The target is a DUF306 domain-containing protein from Microcella alkaliphila, possibly a single domain of it.

Target sequence: MTFRTRTSAIARLGLAATAGVLAMGLAGCAASASADSSAPDGTWMLVSASDANGPLPVDAGPVTLVIDDGSVGGEVCNAYGGNFAGTVGRTSAGEMTISEVFSTYMWCEPEELMDLEMRYLGALTSATKAQLIEGALVLAGDDVRLRFERE

Starting design, a 64-residue minibinder: DDRKILNLAFYDNGKIEFFRLNLDDIDDDDEIEEAVDYIYRRAKMRGEKSRSRLLSIIRRALRR

Here is the predicted structure of the unmutated complex.
């Protein structure tokens, strides 16, 4: 996969921008019914995670997740960004999504750290439920689970 | 061996799409905006905060 800018003339050739594609999740509930409106905001450290292939190698390096009023950012080896929409529940999980996640893609050493980064960011976008459990932030989806503690 | 290549990874529902941006082909701010707009359409992104982040990353990479 490659992007060729000016020489490819991709950005210059008459792209009749027909962005008629609605933003999925825009029709989703934007209602934050959480008792604590600031609950997910802050800096979180990943302490455990799993996906369909089993546990992620969280010891390969620190993973941060920064949530700020619907904005997501952080760092593994590469810095990443994204958007958070939905709710984080306390007594039961809230419905949520993290979308538009992107990062620079520099090679990371050791290879295990690169594996962690790719699997973590993939899992992050697969989560559909979020809950605060005894101060930990738990994100979960079909085959993914991520547990964070405040930094 | 050439030069200012910025690799980006976009994640959606556990899937990854890679973009390779040749920074040597970007000469001014208008071309930066065009590149971001192209990436946004290909990756089907909509977020304004994410767009600002992507612009910032590209501008920073161009200054190195």
């Amino acid at each position: 996969m490659t992007f060729r800018t000016r020489t490819s003339a991709i950005a210059r050739l008459g792209l009749a921008a027909t962005a008629g594609v609605l933003a999925m999740g825009l029709a989703g509930c934007a209602a934050s019914a959480s008792a604590d409106s600031s609950a997910p905001d802050g800096t979180w450290m990943l302490v455990s995670a799993s996906d369909a292939n089993g546990p992620l190698p969280v010891d390969a390096g620190p993973v941060t997740l920064v949530i700020d009023d619907g904005s997501v950012g952080g760092e593994v080896c590469n810095a990443y960004g994204g958007n958070f929409a939905g709710t984080v529940g306390r007594t039961s999980a809230g419905e949520m999504t993290i979308s538009e996640v992107f990062s620079t893609y520099m090679w990371c050493e050791p290879e295990e750290l690169m594996d962690l980064e790719m699997r973590y960011l993939g899992a992050l976008t697969s989560a559909t439920k979020a809950q605060l459990i005894e101060g930990a932030l738990v994100l979960a989806g079909d085959d993914v689970r991520l547990r964070f503690e405040r930094e | 061996d050439d030069r200012k290549i910025l690799n980006l990874a976009f994640y959606d529902n556990g899937k990854i799409e890679f973009f390779r941006l040749n920074l040597d082909d970007i000469d001014d701010d208008d071309e930066i905006e065009e590149a971001v707009d192209y990436i946004y359409r290909r990756a089907k992104m909509r977020g304004e905060k994410s767009r600002s982040r992507l612009l910032s990353i590209i501008r920073r990479a161009l200054r190195r």

The site centres on the target's V101 to Y105, which pairs backbone to backbone with the binder's first strand. On one side lies a target helix carrying M118, L121 and T125; on the other are F102 and a polar patch including D69, S71, N83 and E100. All structures and binding effects here are computed, and none has been measured. Each mutant is made from the working design, the best so far, and compared with it.

## Mutant 1: D25N and M45N

The binder's loop residue D25 has no steady target contact, while M45, also in a loop, rests against the target's E100 and F102. The pair gives a predicted loss. N45 still reaches E100 but not F102, and binder S50 loses its hydrogen bond to target N83. A short amide probably covers an aromatic ring poorly, though D25N may contribute.

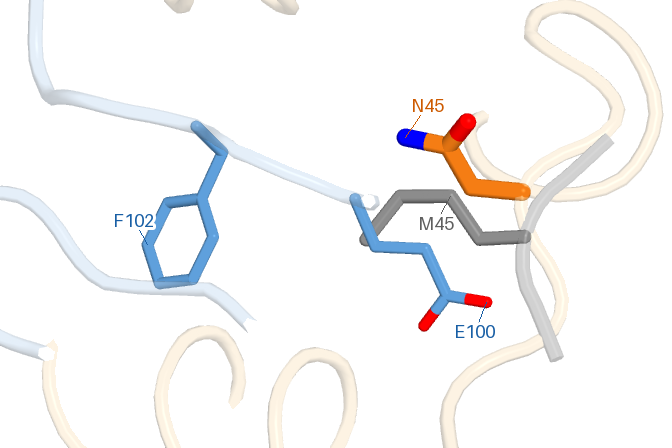
M45N beside target E100 and F102, with the old side chain gray, the new one orange and target residues blue. Here and below, any dashes link polar atoms that lie close in one sampled model; a bond that most other predictions lack is treated as absent in the text.

## Mutant 2: L21W and R46K

L21, on the binder's second strand, makes no lasting target contact; loop residue R46 hydrogen-bonds to target E100 through its backbone. Predicted binding is essentially unchanged. K46 keeps that bond, which needs no particular side chain, and W21 finds no partner. Binder G47 lets go of E100, while binder I57 picks up target Y80.

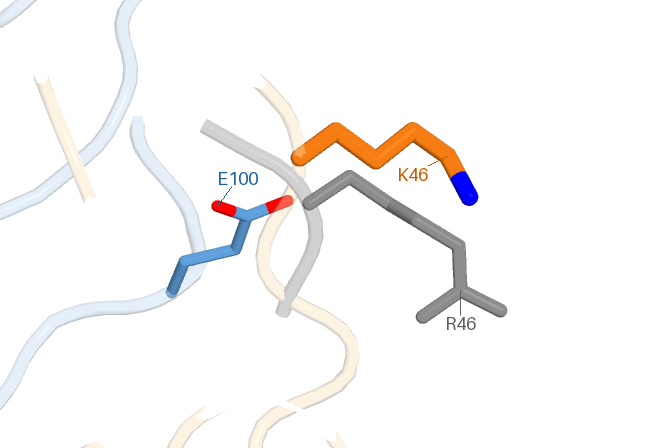
R46K near target E100, with the old binder laid onto the new pose.

## Mutant 3: Y11D

Y11, on the binder's first strand, pairs with the backbone of target V101 and lays its ring against V101, M118 and L121. The result is a large predicted loss. The mutant cannot be placed reliably, so its contacts are unknown. Most likely a short, charged side chain leaves this hydrophobic patch unfilled and is costly to bury.

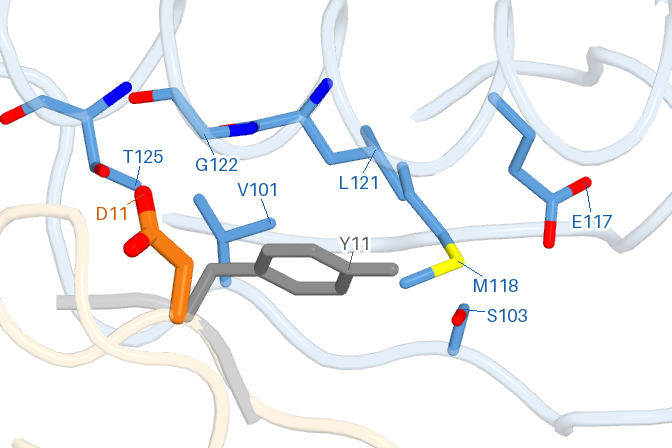
Y11D laid onto the earlier pose, near target V101, M118, L121 and T125.

## Mutant 4: R20E and L21Y

Neither of these second-strand binder residues engages the target steadily. The prediction hardly moves. E20 and Y21 also stay out of the interface, which probably explains why a charge reversal is tolerated. Binder S50 gains a hydrogen bond to target E100 as binder M45 slips off it.

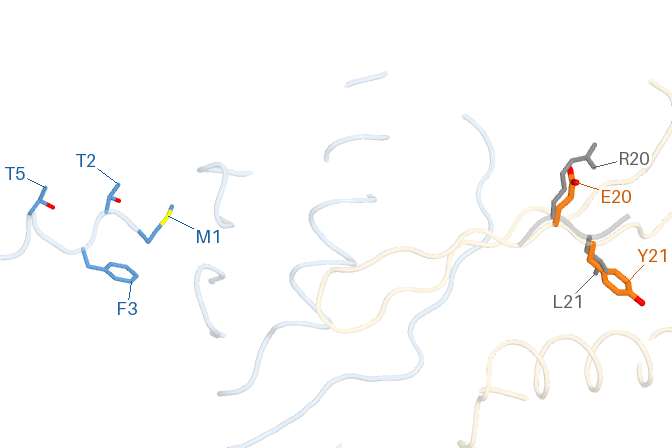
R20E and L21Y, with target M1, T2, F3 and T5.

## Mutant 5: D25E and S50Y

Binder D25 has no regular partner on the target, whereas S50, in the second helix, hydrogen-bonds to target N83. Together the edits bring a predicted loss. Y50 lies against target G82 and N83 and hydrogen-bonds to both, but binder K49 loses its bond to the backbone of target D69. The ring may crowd its neighbours, although D25E cannot be excluded.

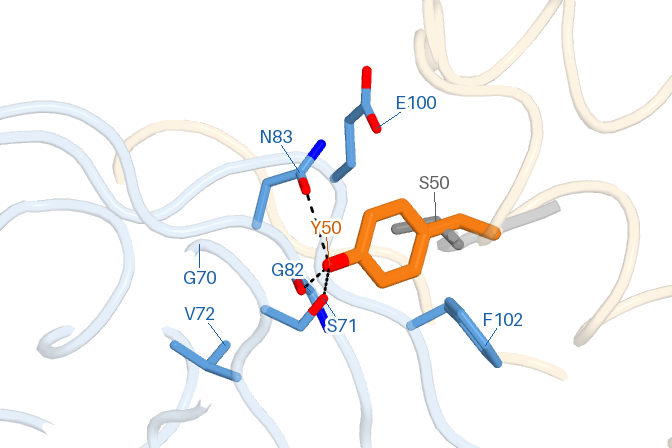
S50Y among target S71, G82, N83, E100 and F102.

## Mutant 6: G47S

G47, in the loop before the binder's second helix, offers target E100 only a backbone hydrogen bond. Serine yields a predicted gain, and this becomes the working design. S47 keeps the backbone bond and adds a hydrogen bond to target N83. The pose shifts: binder S50 now touches and bonds to E100, while binder R53 releases the backbone of target V72. The small hydroxyl seems to tie the loop more closely to the polar patch.

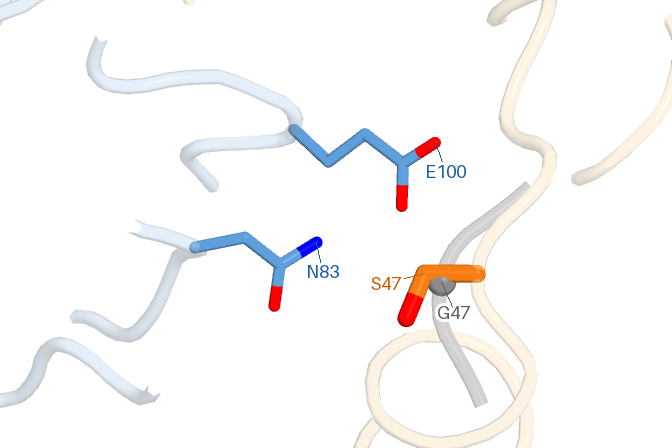
G47S with target N83 and E100.

## Mutant 7: Y11M and R46S

Binder Y11 sits against target V101, M118 and L121, and R46 holds E100 by its backbone. A large predicted loss follows. S46 keeps its bond and adds another to E100, but M11 retains only V101. The pose moves, and the backbones of binder N13 and G14 lose their hydrogen bonds to target T125. I suspect the missing ring, since hydrophobicity alone does not preserve contact with the helix, but the edits are not separated here.

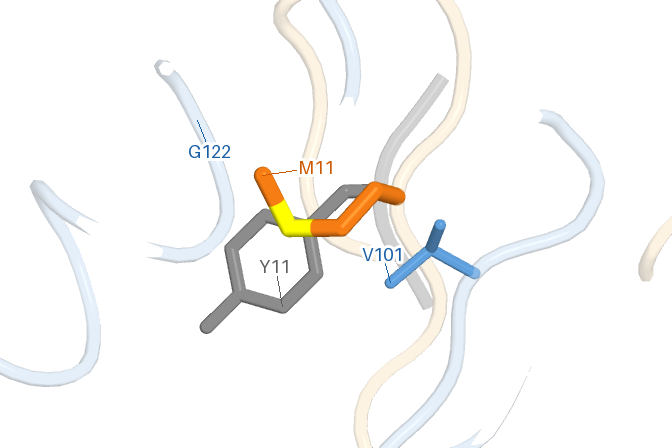
Y11M with target V101 and G122, the old binder laid onto the new pose.

## Mutant 8: K49R and R53K

In the binder's second helix, K49 now only grazes target D69, S71 and N83, and R53 lies against G81 and F102. The exchange is neutral in the prediction. R49 bonds to the backbone of target G70; K53 bonds to S71 and the V72 and G82 backbones while staying on F102. Binder S47 loses N83, so the new bonds may just compensate.

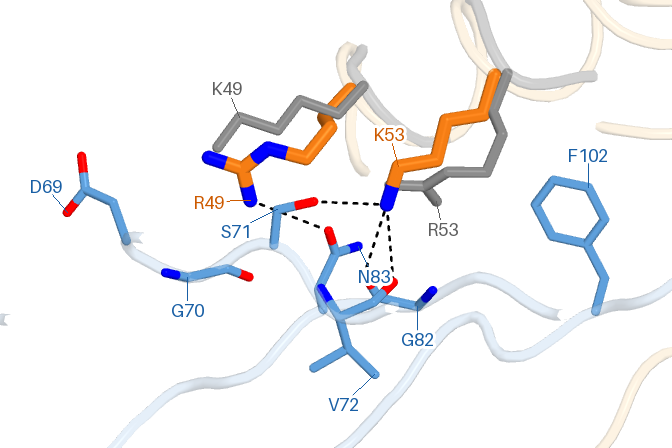
R53K and K49R among target G70, S71, V72, G82 and F102.

## Mutant 9: K44L

The binder's loop residue K44 only brushes target E100. Leucine makes no appreciable predicted difference. Its contact is just as marginal, suggesting that the lysine's charge contributes little despite the nearby glutamate.

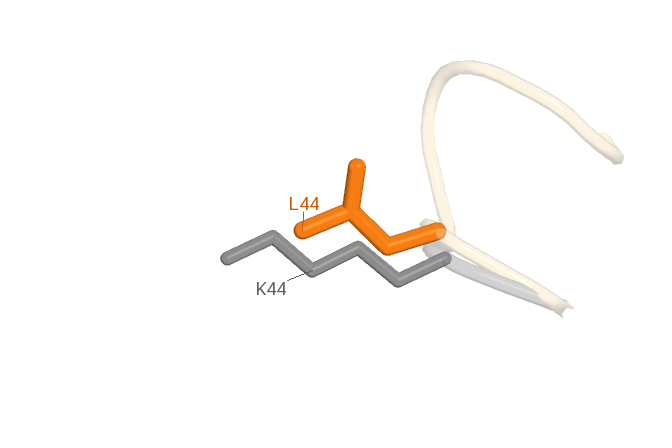
K44L, with no target residue close enough to draw.

## Mutant 10: R53Q

Binder R53 leans on target G81 and F102. With glutamine, predicted binding stays level. Q53 keeps those contacts and hydrogen-bonds to the V72 and G82 backbones, so positive charge appears dispensable here. A backbone bond from binder G14 to target S126 disappears without evident cost.

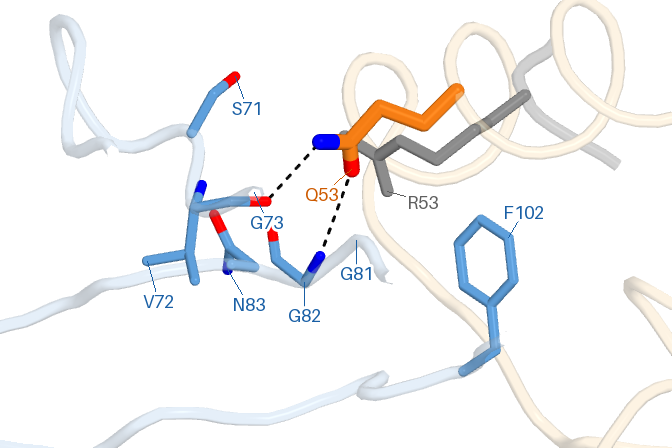
R53Q with target V72, G81, G82 and F102.

## Mutant 11: Y11W and M45L

Binder Y11 covers target V101, M118 and L121, and M45 touches E100 and F102. This mutant shows a large predicted loss. W11 keeps the tyrosine's contacts and reaches G122, yet binder N13 and G14 lose their bonds to the target helix, and L45 misses F102. The larger ring may displace the adjoining loop, but either edit could be responsible.

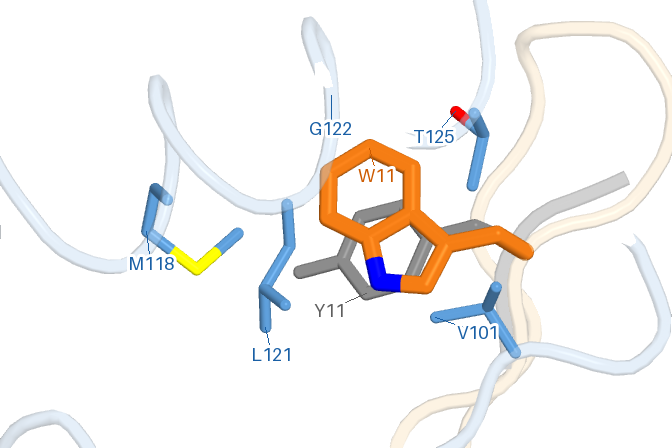
Y11W among target V101, M118, L121, G122 and T125, the old binder laid onto the new pose.

## Mutant 12: S50A

Binder S50 hydrogen-bonds to target N83 and E100. Removing its hydroxyl causes a predicted loss. A50 merely rests against G82, and farther away binder G14 and I16 lose hold of the target helix. A new salt bridge from binder K49 to target D69 does not make up for this. The hydroxyl probably helps seat the whole binder.

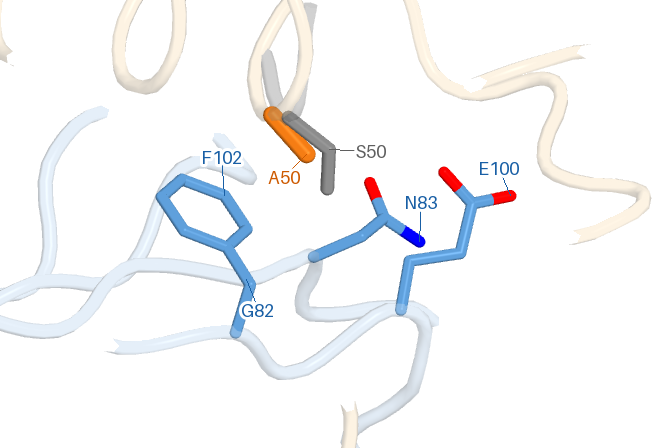
S50A with target G82, N83, E100 and F102, the old binder laid onto the new pose.

## Mutant 13: Y11Q and R53Q

Binder Y11 contacts target V101, M118 and L121, and R53 contacts G81 and F102. The outcome is a predicted loss. Q53 behaves as it did alone, when it was neutral, which points to Y11Q. Q11 touches V101 and T125 but leaves M118 and L121, and the N13 and G14 bonds go again. A flexible amide seems a poor substitute for the ring.

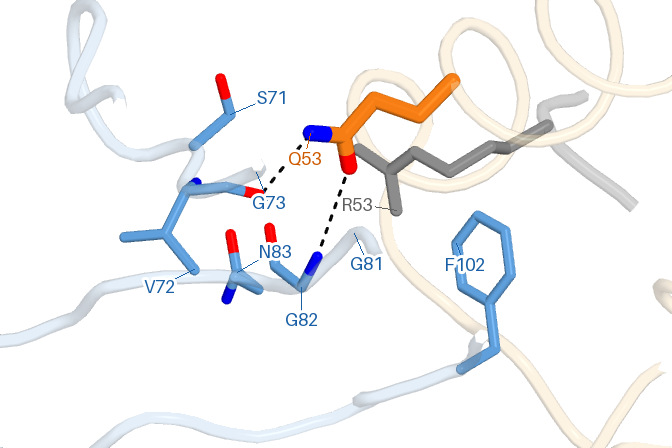
R53Q beside target V72, G81, G82 and F102.

## Mutant 14: L8Y and K49Y

L8, on the binder's first strand, sits against target T104, while K49 skims D69, S71 and N83. The predicted loss is large. Y8 contacts F102 instead, Y49 scarcely reaches S71, and the pose shifts, taking binder A9 off target Y105 and binder R53 off F102. A bulky ring on the pairing strand may disturb the fit, though K49Y could share the blame.

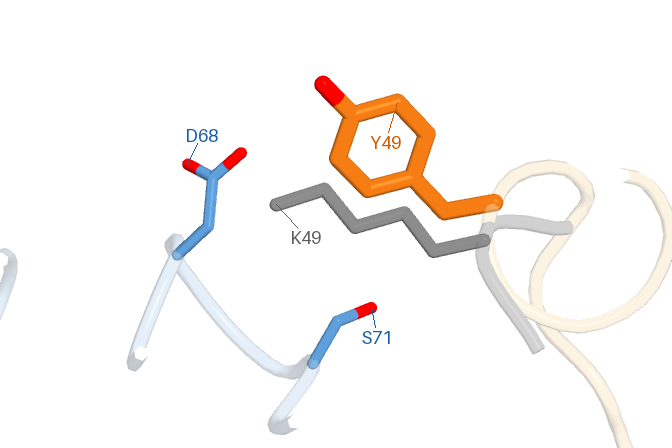
K49Y near target D68 and S71, the old binder laid onto the new pose.

## Mutant 15: L8I and Y11F

Binder L8 meets target T104, and Y11 meets V101, M118 and L121. Conservative as they are, these edits produce a large predicted loss. I8 makes only glancing contacts. F11 keeps the tyrosine's partners, but the pose shifts and N13 and G14 again detach from the target helix. Isoleucine's branching or the missing hydroxyl could be the cause; no steady hydrogen bond from that hydroxyl is seen to explain it.

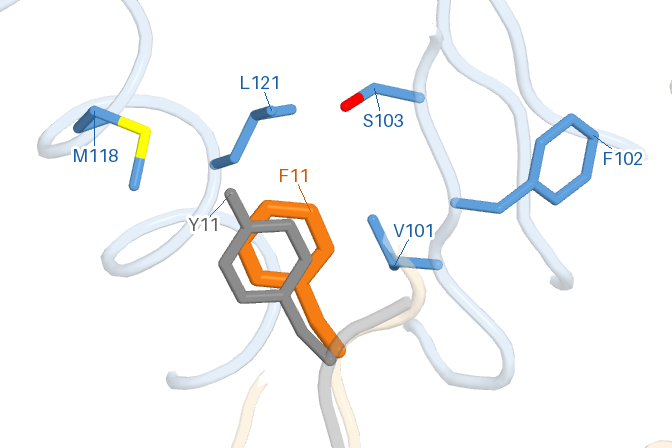
Y11F with target V101, M118 and L121, the old binder laid onto the new pose.

## Mutant 16: Y40M and R46S

Y40, in the binder's first helix, has no steady target contact, and R46 bonds to target E100 through its backbone. Here there is a predicted gain, and both edits enter the working design. M40 stays off the target, S46 keeps the backbone bond, and binder S47 adds a hydrogen bond to E100. The loop may settle better, but neither edit is tested alone. R46S is evidently tolerable, which strengthens the case against Y11M in mutant 7.

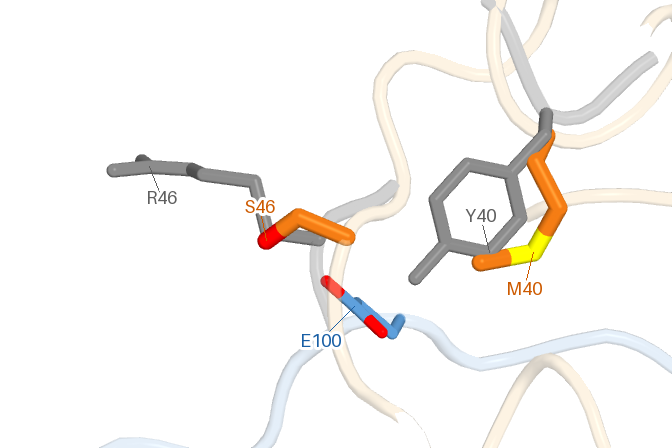
R46S and Y40M, with target E100.

## Mutant 17: S52K

S52, in the binder's second helix, has no lasting contact with the target. Lysine leaves predicted binding much as it was. It finds no partner either, presumably facing solvent, and binder S50 drops its bond to target N83 without apparent penalty.

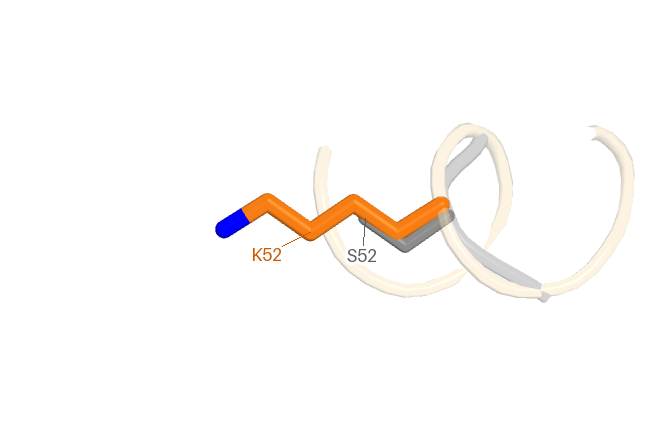
S52K, with no target residue near enough to draw.

## Mutant 18: M45F

Binder M45 lies against target E100 and F102. Phenylalanine brings neither a predicted gain nor a loss. F45 keeps both contacts, and binder S46 gains a hydrogen bond to E100. Either side chain seems able to cover F102, which asparagine and leucine did not reach.

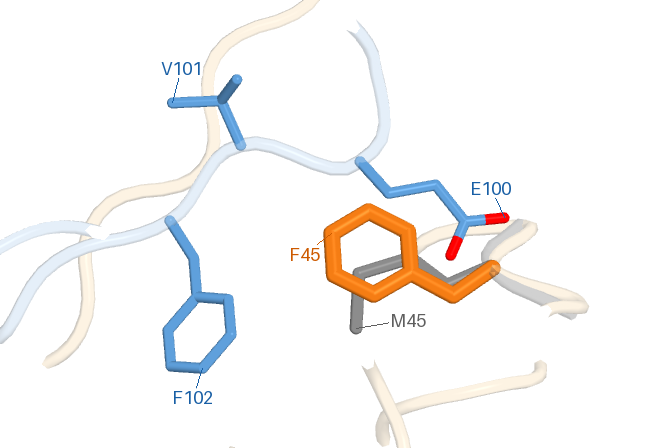
M45F with target E100, V101 and F102, the old binder laid onto the new pose.

## What this target wants

The best design is mutant 16, carrying Y40M, R46S and G47S. It shows a large predicted gain over the start, and its interface is modelled with confidence.

Final design: DDRKILNLAFYDNGKIEFFRLNLDDIDDDDEIEEAVDYIMRRAKMSSEKSRSRLLSIIRRALRR

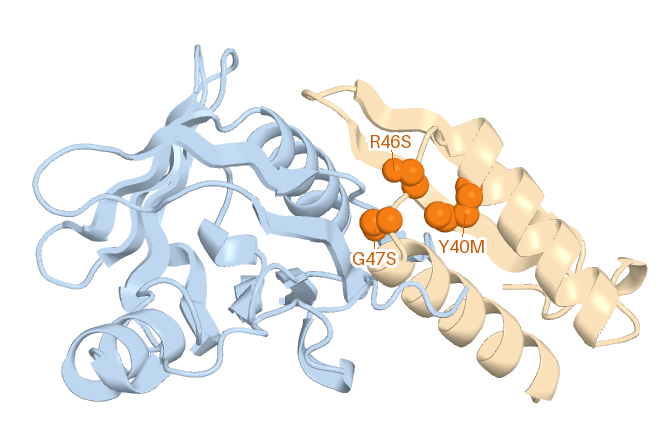
The final complex, with the target pale blue, the binder pale orange and side chains that differ from the start as orange spheres.

The predictions favor keeping the strand pairing of binder N7, A9 and Y11 with target Y105, S103 and V101. They favor tyrosine at binder position 11, against M118 and L121, with the N13 and G14 backbones bonded to T125. Every mutant replacing Y11 loses predicted binding, though only aspartate is tested alone. Leucine is the safest choice at position 8, where both replacements come in unfavorable pairs.

Around target F102, the favored design keeps binder F10, L54 and I57, none of them varied, and methionine at 45, where phenylalanine does about as well. At target N83 and E100, the predictions favor small hydroxyl side chains at binder positions 47 and 50, with serine at 46 and methionine at 40 supported only as a pair. Position 53 accepts arginine, lysine or glutamine, and the changes tried at 20, 21, 44 and 52 matter little.

They argue against putting aspartate at 11 or removing the hydroxyl at 50 and, less firmly, against tyrosine at 8, 49 or 50. Extra local contacts do not ensure a predicted gain, especially when the binder's loop comes away from target T125.